# Recognizing a charged sheet: a nanobody against a polymer-forming cytoskeletal protein

The site on this polymer-forming cytoskeletal protein from Thermodesulfobacteriales is a set of strands rich in glutamate, mixed with lysine and arginine, around a small patch of valine and glycines. Its charged groups are well solvated, so a binder must compensate for the water it displaces.

Target sequence: MIFKRGGPEDINGYIGSGLKLEGKLSFPGKVRFEGEMQGELRGDFLIIGEKGRIVGEVEAKEIICAGEIEGRLRCQNLCLRKTARIRGEIFTDKLAVEEGARIEGQIKAVEEVQTPPLTGVKGAA

Starting nanobody sequence: QLQLVESGGGLVQAGGSMRLSCAASRNISRANVGWHRQAPGKQRELVAKILYSYILYADSVKGRFTISRDNTKNTVYLQMNSLKVEDTAVYYCAARFFFSEEDYWGQGTQVTVSS

The predicted pose of the binder on its target:
Amino acid sequence: MIFKRGGPEDINGYIGSGLKLEGKLSFPGKVRFEGEMQGELRGDFLIIGEKGRIVGEVEAKEIICAGEIEGRLRCQNLCLRKTARIRGEIFTDKLAVEEGARIEGQIKAVEEVQTPPLTGVKGAA
Amino acid sequence: QLQLVESGGGLVQAGGSMRLSCAASRNISRANVGWHRQAPGKQRELVAKILYSYILYADSVKGRFTISRDNTKNTVYLQMNSLKVEDTAVYYCAARFFFSEEDYWGQGTQVTVSS
Repeated sequence: MIFKRGGPEDINGYIGSGLKLEGKLSFPGKVRFEGEMQGELRGDFLIIGEKGRIVGEVEAKEIICAGEIEGRLRCQNLCLRKTARIRGEIFTDKLAVEEGARIEGQIKAVEEVQTPPLTGVKGAA
Repeated sequence: QLQLVESGGGLVQAGGSMRLSCAASRNISRANVGWHRQAPGKQRELVAKILYSYILYADSVKGRFTISRDNTKNTVYLQMNSLKVEDTAVYYCAARFFFSEEDYWGQGTQVTVSS
């Protein structure tokens, strides 16, 4: 999914590069995350930019990720951009992966994404 | 549900070393696990915590203490070197799983550092 420019009402929050957060964050609507975090991140639509780094668990309806996540992702729709680096577990209904994204761990997806298949997963989903 | 059992505490002379263990009754590889301590008359304070590859230490113990874990044994360790009298406290292991409102705590183990 390509994010197009929308009005200000399309973004409910921005967490910029250089911010270091620990704990639980929950946001309604659409949030862009470029910071560093250890803990729980919950939202409706999360855009994790190239500088975003999260250790812990991420849960949202939709996630577009270009950054790094170690831990568990749980969502309905997941799009991994070419710079994404994921270590751990992915639980999603739909998965789209750009060439260049790297995943180390387990993936469980209900709807299989187009080729090429993901590598480094434990067994077939 | 989850039991945490600390061990390894006791009496040690200043400058000495000691390793604490926190054994969990089930898998804690996804938990945020920490060591806390409480000296007599003081508030409980965080000493170290580990979450996946992320590790945080209190300033007072940096360079002297090391937290680690062995997920095959469901155990988290605290290696304490260059111990000082002010490290004397009851040390508690704590674990929190994500999206949970409840922390799990061990019973604590006494560490006494004599001069």

All structures and binding effects were computed with a model, and none was measured. Residues are numbered sequentially along each chain, without an antibody numbering scheme, and every mutation was in the nanobody.

## 1. L56K and E101D

Leu56 in CDR2 only grazed target Glu22, as Glu101 in CDR3 did target Lys24. The variant was predicted to bind more tightly, and both mutations were carried forward. Lys56 formed a salt bridge with Glu22, and Asp101 another with Lys24. Better charge pairing probably helped, though the two contributions could not be separated.

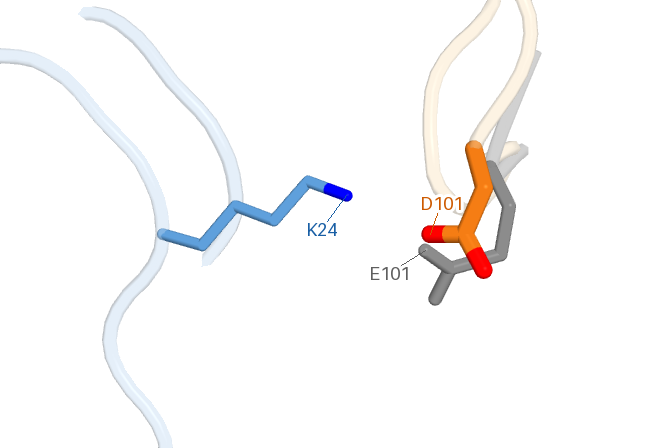
E101D beside target Lys24, with the old side chain gray, the new one orange and the target blue. Throughout, dashed lines are the polar contacts of just the one model drawn; the description keeps to bonds found in a majority of the models.

## 2. F98H and F99N

In CDR3, Phe98 lay against target Gly39, Glu40, Gly56 and Glu57. Phe99 contacted target Glu40, Arg42 and Glu57 and made a backbone hydrogen bond to Glu40. The modelled interaction became much weaker than in the best design so far. No reliable pose emerged, but making two neighbouring residues polar may have cost nonpolar contact.

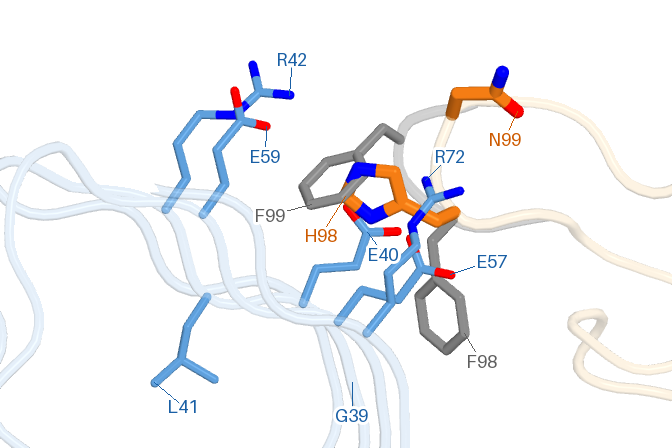
F98H and F99N laid onto the earlier pose, near target Gly39, Glu40, Arg42 and Glu57.

## 3. S53Y and F99N

Ser53 in CDR2 held target Glu70 through backbone and side-chain hydrogen bonds, while Phe99 rested on target Glu40, Arg42 and Glu57. This pair came out far behind in the prediction, with the nanobody's placement uncertain. Crowding by tyrosine, loss of the phenyl ring, or both could have been responsible.

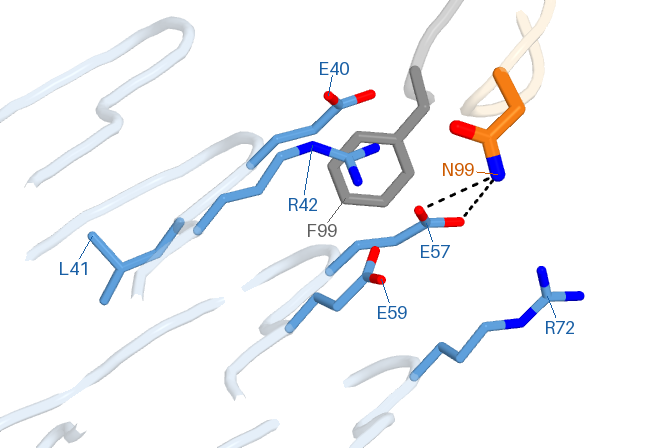
F99N with target Glu40, Arg42, Glu57 and Glu59.

## 4. F98N and F99Y

Both CDR3 phenylalanines, which shared target Glu40 and Glu57, were replaced again, this time with a ring retained at position 99. The variant was expected to be a much weaker binder. Without a dependable pose, the loss could not be assigned to either the new amide or the added hydroxyl.

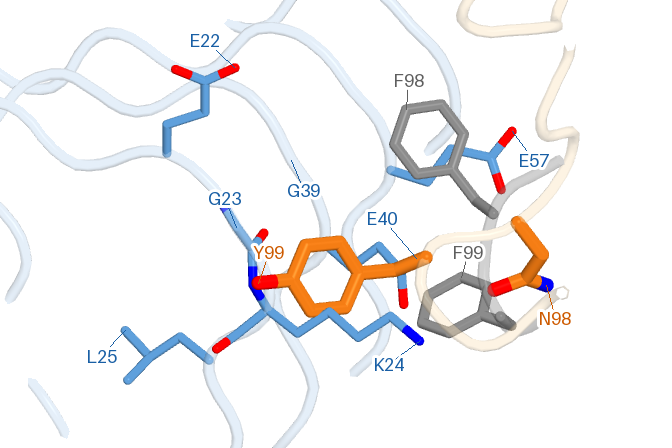
F98N and F99Y laid onto the earlier pose, with target Glu22, Lys24, Glu40 and Glu57.

## 5. E102V

Glu102 in CDR3 had no consistent contact with the target. With valine there, the modelled interaction became much stronger, and this variant became the best design so far.

Val102 made no steady contact either. Elsewhere, binder Tyr52 left target Val55 to pack against and hydrogen-bond with Glu57, and binder Phe99 reached target Glu59. The effect was presumably indirect: removing a negative charge may have eased repulsion from the glutamate-rich site, or valine may have altered the loop's conformation.

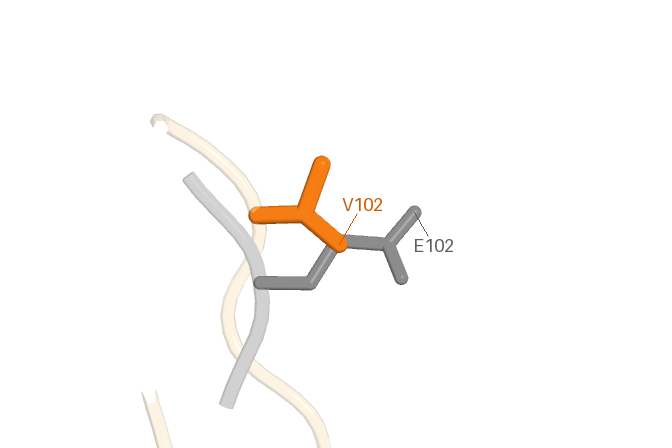
E102V, with no target residue close enough to be drawn.

## 6. R30W and L51M

Arg30 in CDR1 now formed a salt bridge with target Glu57 while lying against the like-charged target Arg72. Leu51 in CDR2 brushed target Gly39 and Val55. The variant was predicted to bind far more weakly.

Trp30 kept the Arg72 contact without the salt bridge, and Met51 settled on target Gln38 and Gly39. Binder Tyr52 shifted its packing from Glu57 to Val55, and binder Ser100 gained a backbone hydrogen bond to target Lys24. The lost ion pair was a plausible cause, although methionine may have contributed.

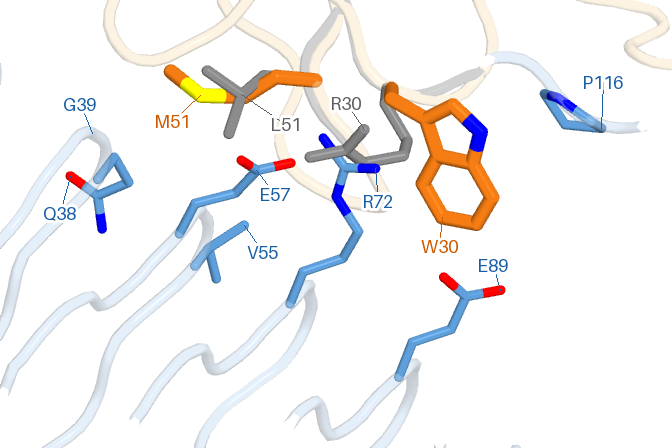
R30W and L51M, with the old binder laid onto the new pose, near target Gln38, Gly39, Glu57 and Arg72.

## 7. Y54W and R96F

Tyr54 in CDR2 leaned on target Gln38 and Val55, and Arg96 in CDR3 sat near the like charge of target Lys24. The prediction placed this variant far behind. Trp54 kept the same partners and Phe96 found no steady one, but the pose shifted and binder Tyr52 lost its hold on target Glu57. That rearrangement may have outweighed any relief of repulsion.

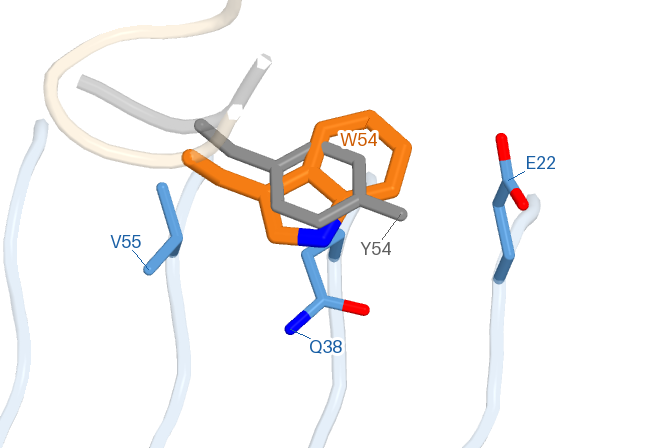
Y54W beside target Glu22, Gln38 and Val55.

## 8. Y54N

Here Tyr54 alone was changed, exchanging its ring over target Gln38 and Val55 for a short amide. Predicted binding weakened sharply, and no pose could be trusted. Asparagine was probably too small and polar to cover the valine's methyl groups.

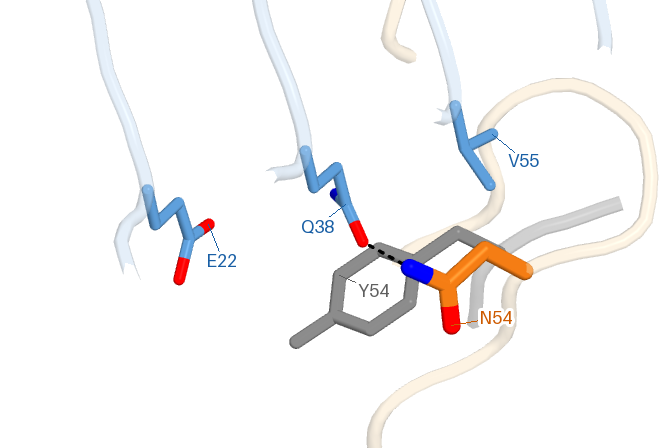
Y54N beside target Glu22, Gln38 and Val55.

## 9. R30Y

Arg30, which paired with target Glu57 and touched target Arg72, was replaced on its own. The result was expected to be a far weaker binder. Tyr30 still met Arg72, but the salt bridge was gone, and binder Tyr52 moved its packing from Glu57 to Val55. As with tryptophan, a neutral ring apparently could not substitute for the charge.

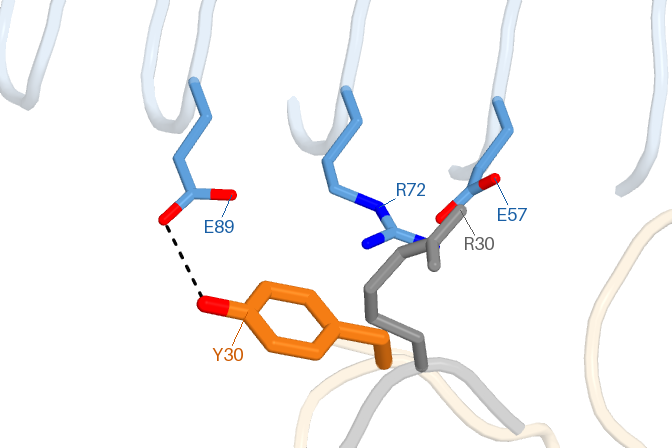
R30Y among target Glu57, Arg72 and Glu89.

## 10. F99R

Phe99 spanned target Glu40, Arg42, Glu57, Val58 and Glu59. With arginine in its place, the modelled interaction got weaker.

Arg99 retained the backbone hydrogen bond to Glu40 and gained a salt bridge with Glu59, but lay against the positive Arg42. Target Glu57 also lost its interactions with binder Arg30 and Tyr52. One new ion pair seemingly did not repay these losses and the ring's broad contact.

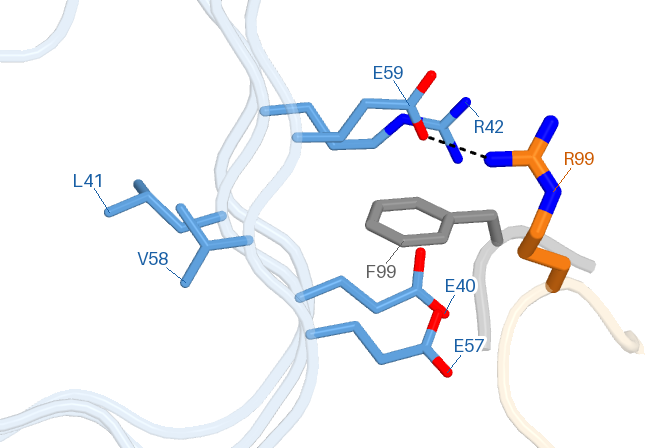
F99R with target Glu40, Arg42, Glu57 and Glu59.

## 11. R30Y and F98S

Arg30 bridged to target Glu57, and Phe98 covered target Gly39, Glu40, Gly56 and Glu57. Replacing both left the variant far behind in the prediction. Tyr30 touched only target Arg72, while Ser98 kept the glutamates but not the glycines. Binder Tyr52 traded packing on Glu57 for Val55, and binder Tyr54 reached target Glu22. Since R30Y alone had been very costly, this said little about serine.

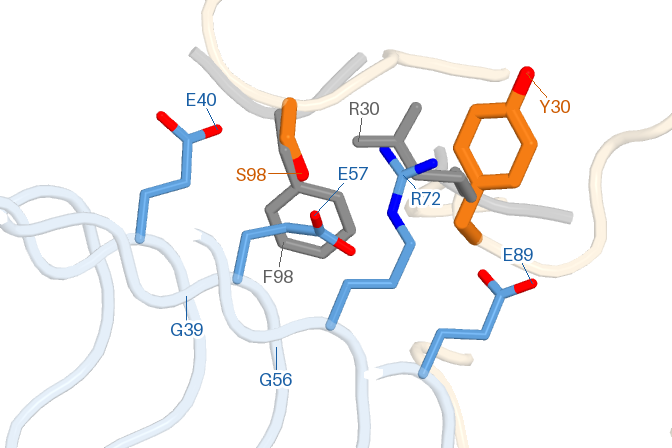
R30Y and F98S near target Gly39, Glu40, Gly56, Glu57 and Arg72.

## 12. S53L

Ser53, hydrogen-bonded twice to target Glu70, became leucine. The nanobody was predicted to bind much more weakly and could not be placed reliably. Leucine has no hydroxyl to offer a carboxylate, and its bulk may also have obstructed the backbone hydrogen bond.

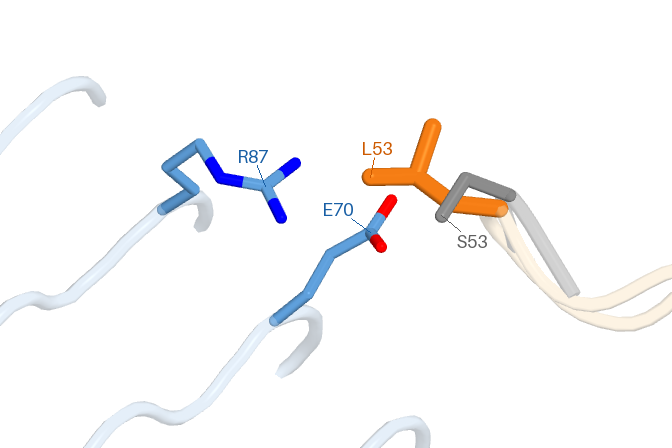
S53L laid onto the earlier pose, beside target Glu70 and Arg87.

## 13. K49A and S53Y

Lys49 in CDR2 formed a salt bridge with target Glu22, and Ser53 bonded to target Glu70. The modelled interaction became far weaker, with no well-defined pose. Both polar contacts were probably disrupted, but the lysine's own importance remained unresolved.

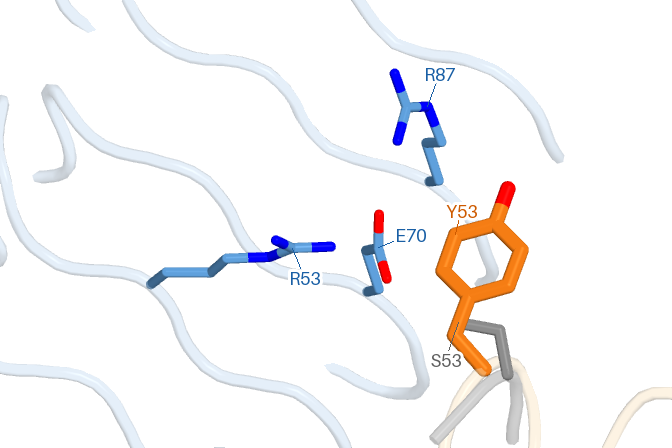
S53Y with target Arg53, Glu70 and Arg87.

## 14. K56S and F98N

Lys56 lay against target Glu22 in a salt bridge, while Phe98 rested across target Gly39, Glu40, Gly56 and Glu57. This combination was expected to be a much weaker binder. Its geometry was uncertain, so the missing charge and the new asparagine both remained possible causes.

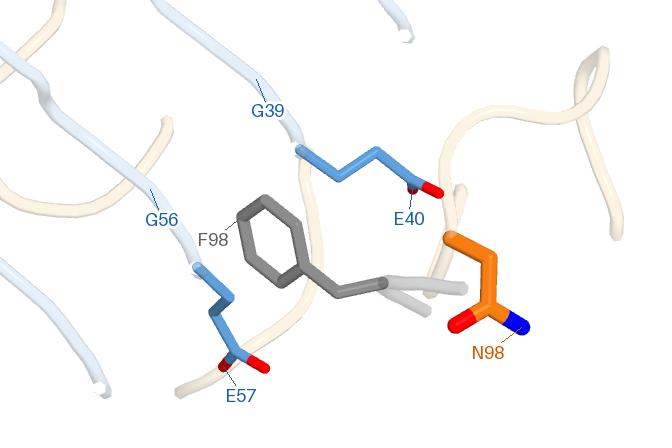
F98N laid onto the earlier pose, over target Gly39, Glu40, Gly56 and Glu57.

## 15. L51T

Leu51 made only glancing contact with target Gly39 and Val55. The threonine variant came out far behind in the prediction and lacked a credible pose. Such light contacts did not explain so large a loss; leucine may have supported the shape of CDR2.

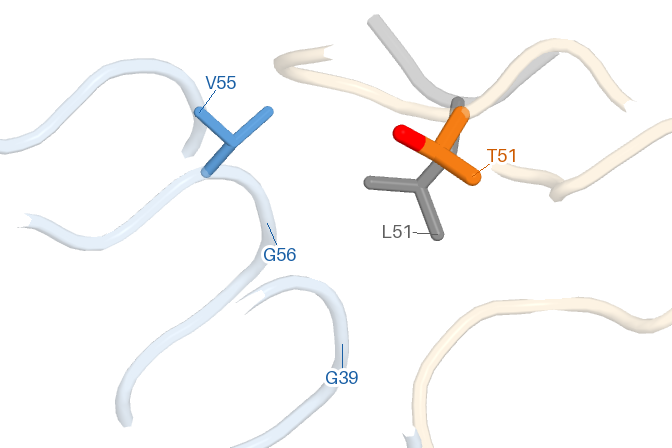
L51T laid onto the earlier pose, near target Gly39, Val55 and Gly56.

## 16. F98P

Phe98, lying over target Gly39, Glu40, Gly56 and Glu57, was changed to proline. The variant was predicted to bind more tightly, and the mutation was kept.

Pro98 touched only the two glutamates. Binder Tyr52 shifted its packing from Glu57 to Val55 while retaining its hydrogen bond to Glu57, and binder Arg96 no longer sat close to target Lys24. An aromatic ring was thus dispensable here. Proline restricts the backbone and may have held CDR3 in a suitable shape.

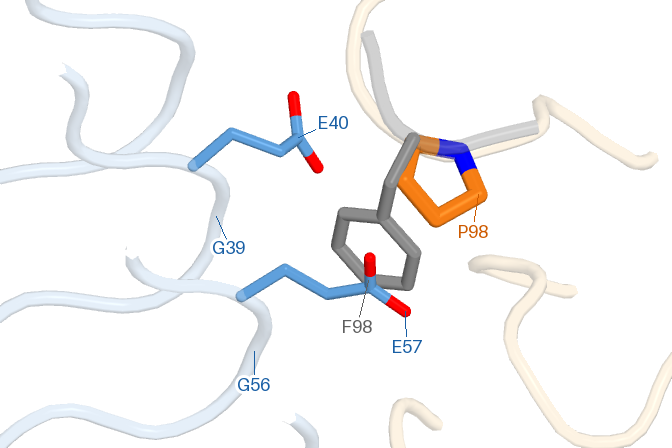
F98P over target Gly39, Glu40, Gly56 and Glu57.

## The resulting design and the target's preferences

Variant 16 was the best overall. It carried L56K, F98P, E101D and E102V, had a confidently modelled interface, and was predicted to bind far more tightly than the start.

Final sequence: QLQLVESGGGLVQAGGSMRLSCAASRNISRANVGWHRQAPGKQRELVAKILYSYIKYADSVKGRFTISRDNTKNTVYLQMNSLKVEDTAVYYCAARFPFSDVDYWGQGTQVTVSS

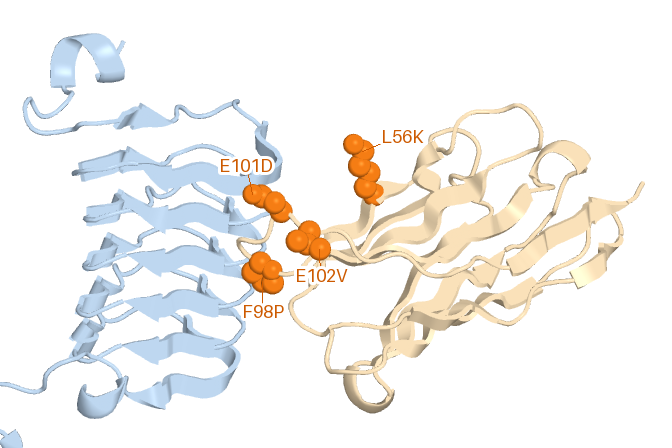
The final complex, with the target pale blue, the binder pale orange and side chains that differ from the start as orange spheres.

The predictions favored matched polar partners for the target's charges. The clearest cases were binder Arg30, positive beside target Glu57, and binder Ser53, small and hydrogen-bonded to target Glu70. Binder Lys49 and Asp101 paired with target Glu22 and Lys24, respectively, but were never tested alone. Nor was Lys56, whose bridge to Glu22 was not among the final model's main contacts.

For packing, they favored binder Leu51, Tyr52 and Tyr54 around target Val55, although Tyr52 was never varied, and binder Phe99 across target Glu40, Arg42, Glu57 and Glu59. In CDR3 they also preferred proline to phenylalanine at 98 and valine to glutamate at 102, apparently for reasons beyond direct contact.

The changes to avoid in the binder, by these predictions, were a neutral ring at 30, bulk at 53, a small polar residue at 51 or 54, and arginine at 99 beside the target's own Arg42.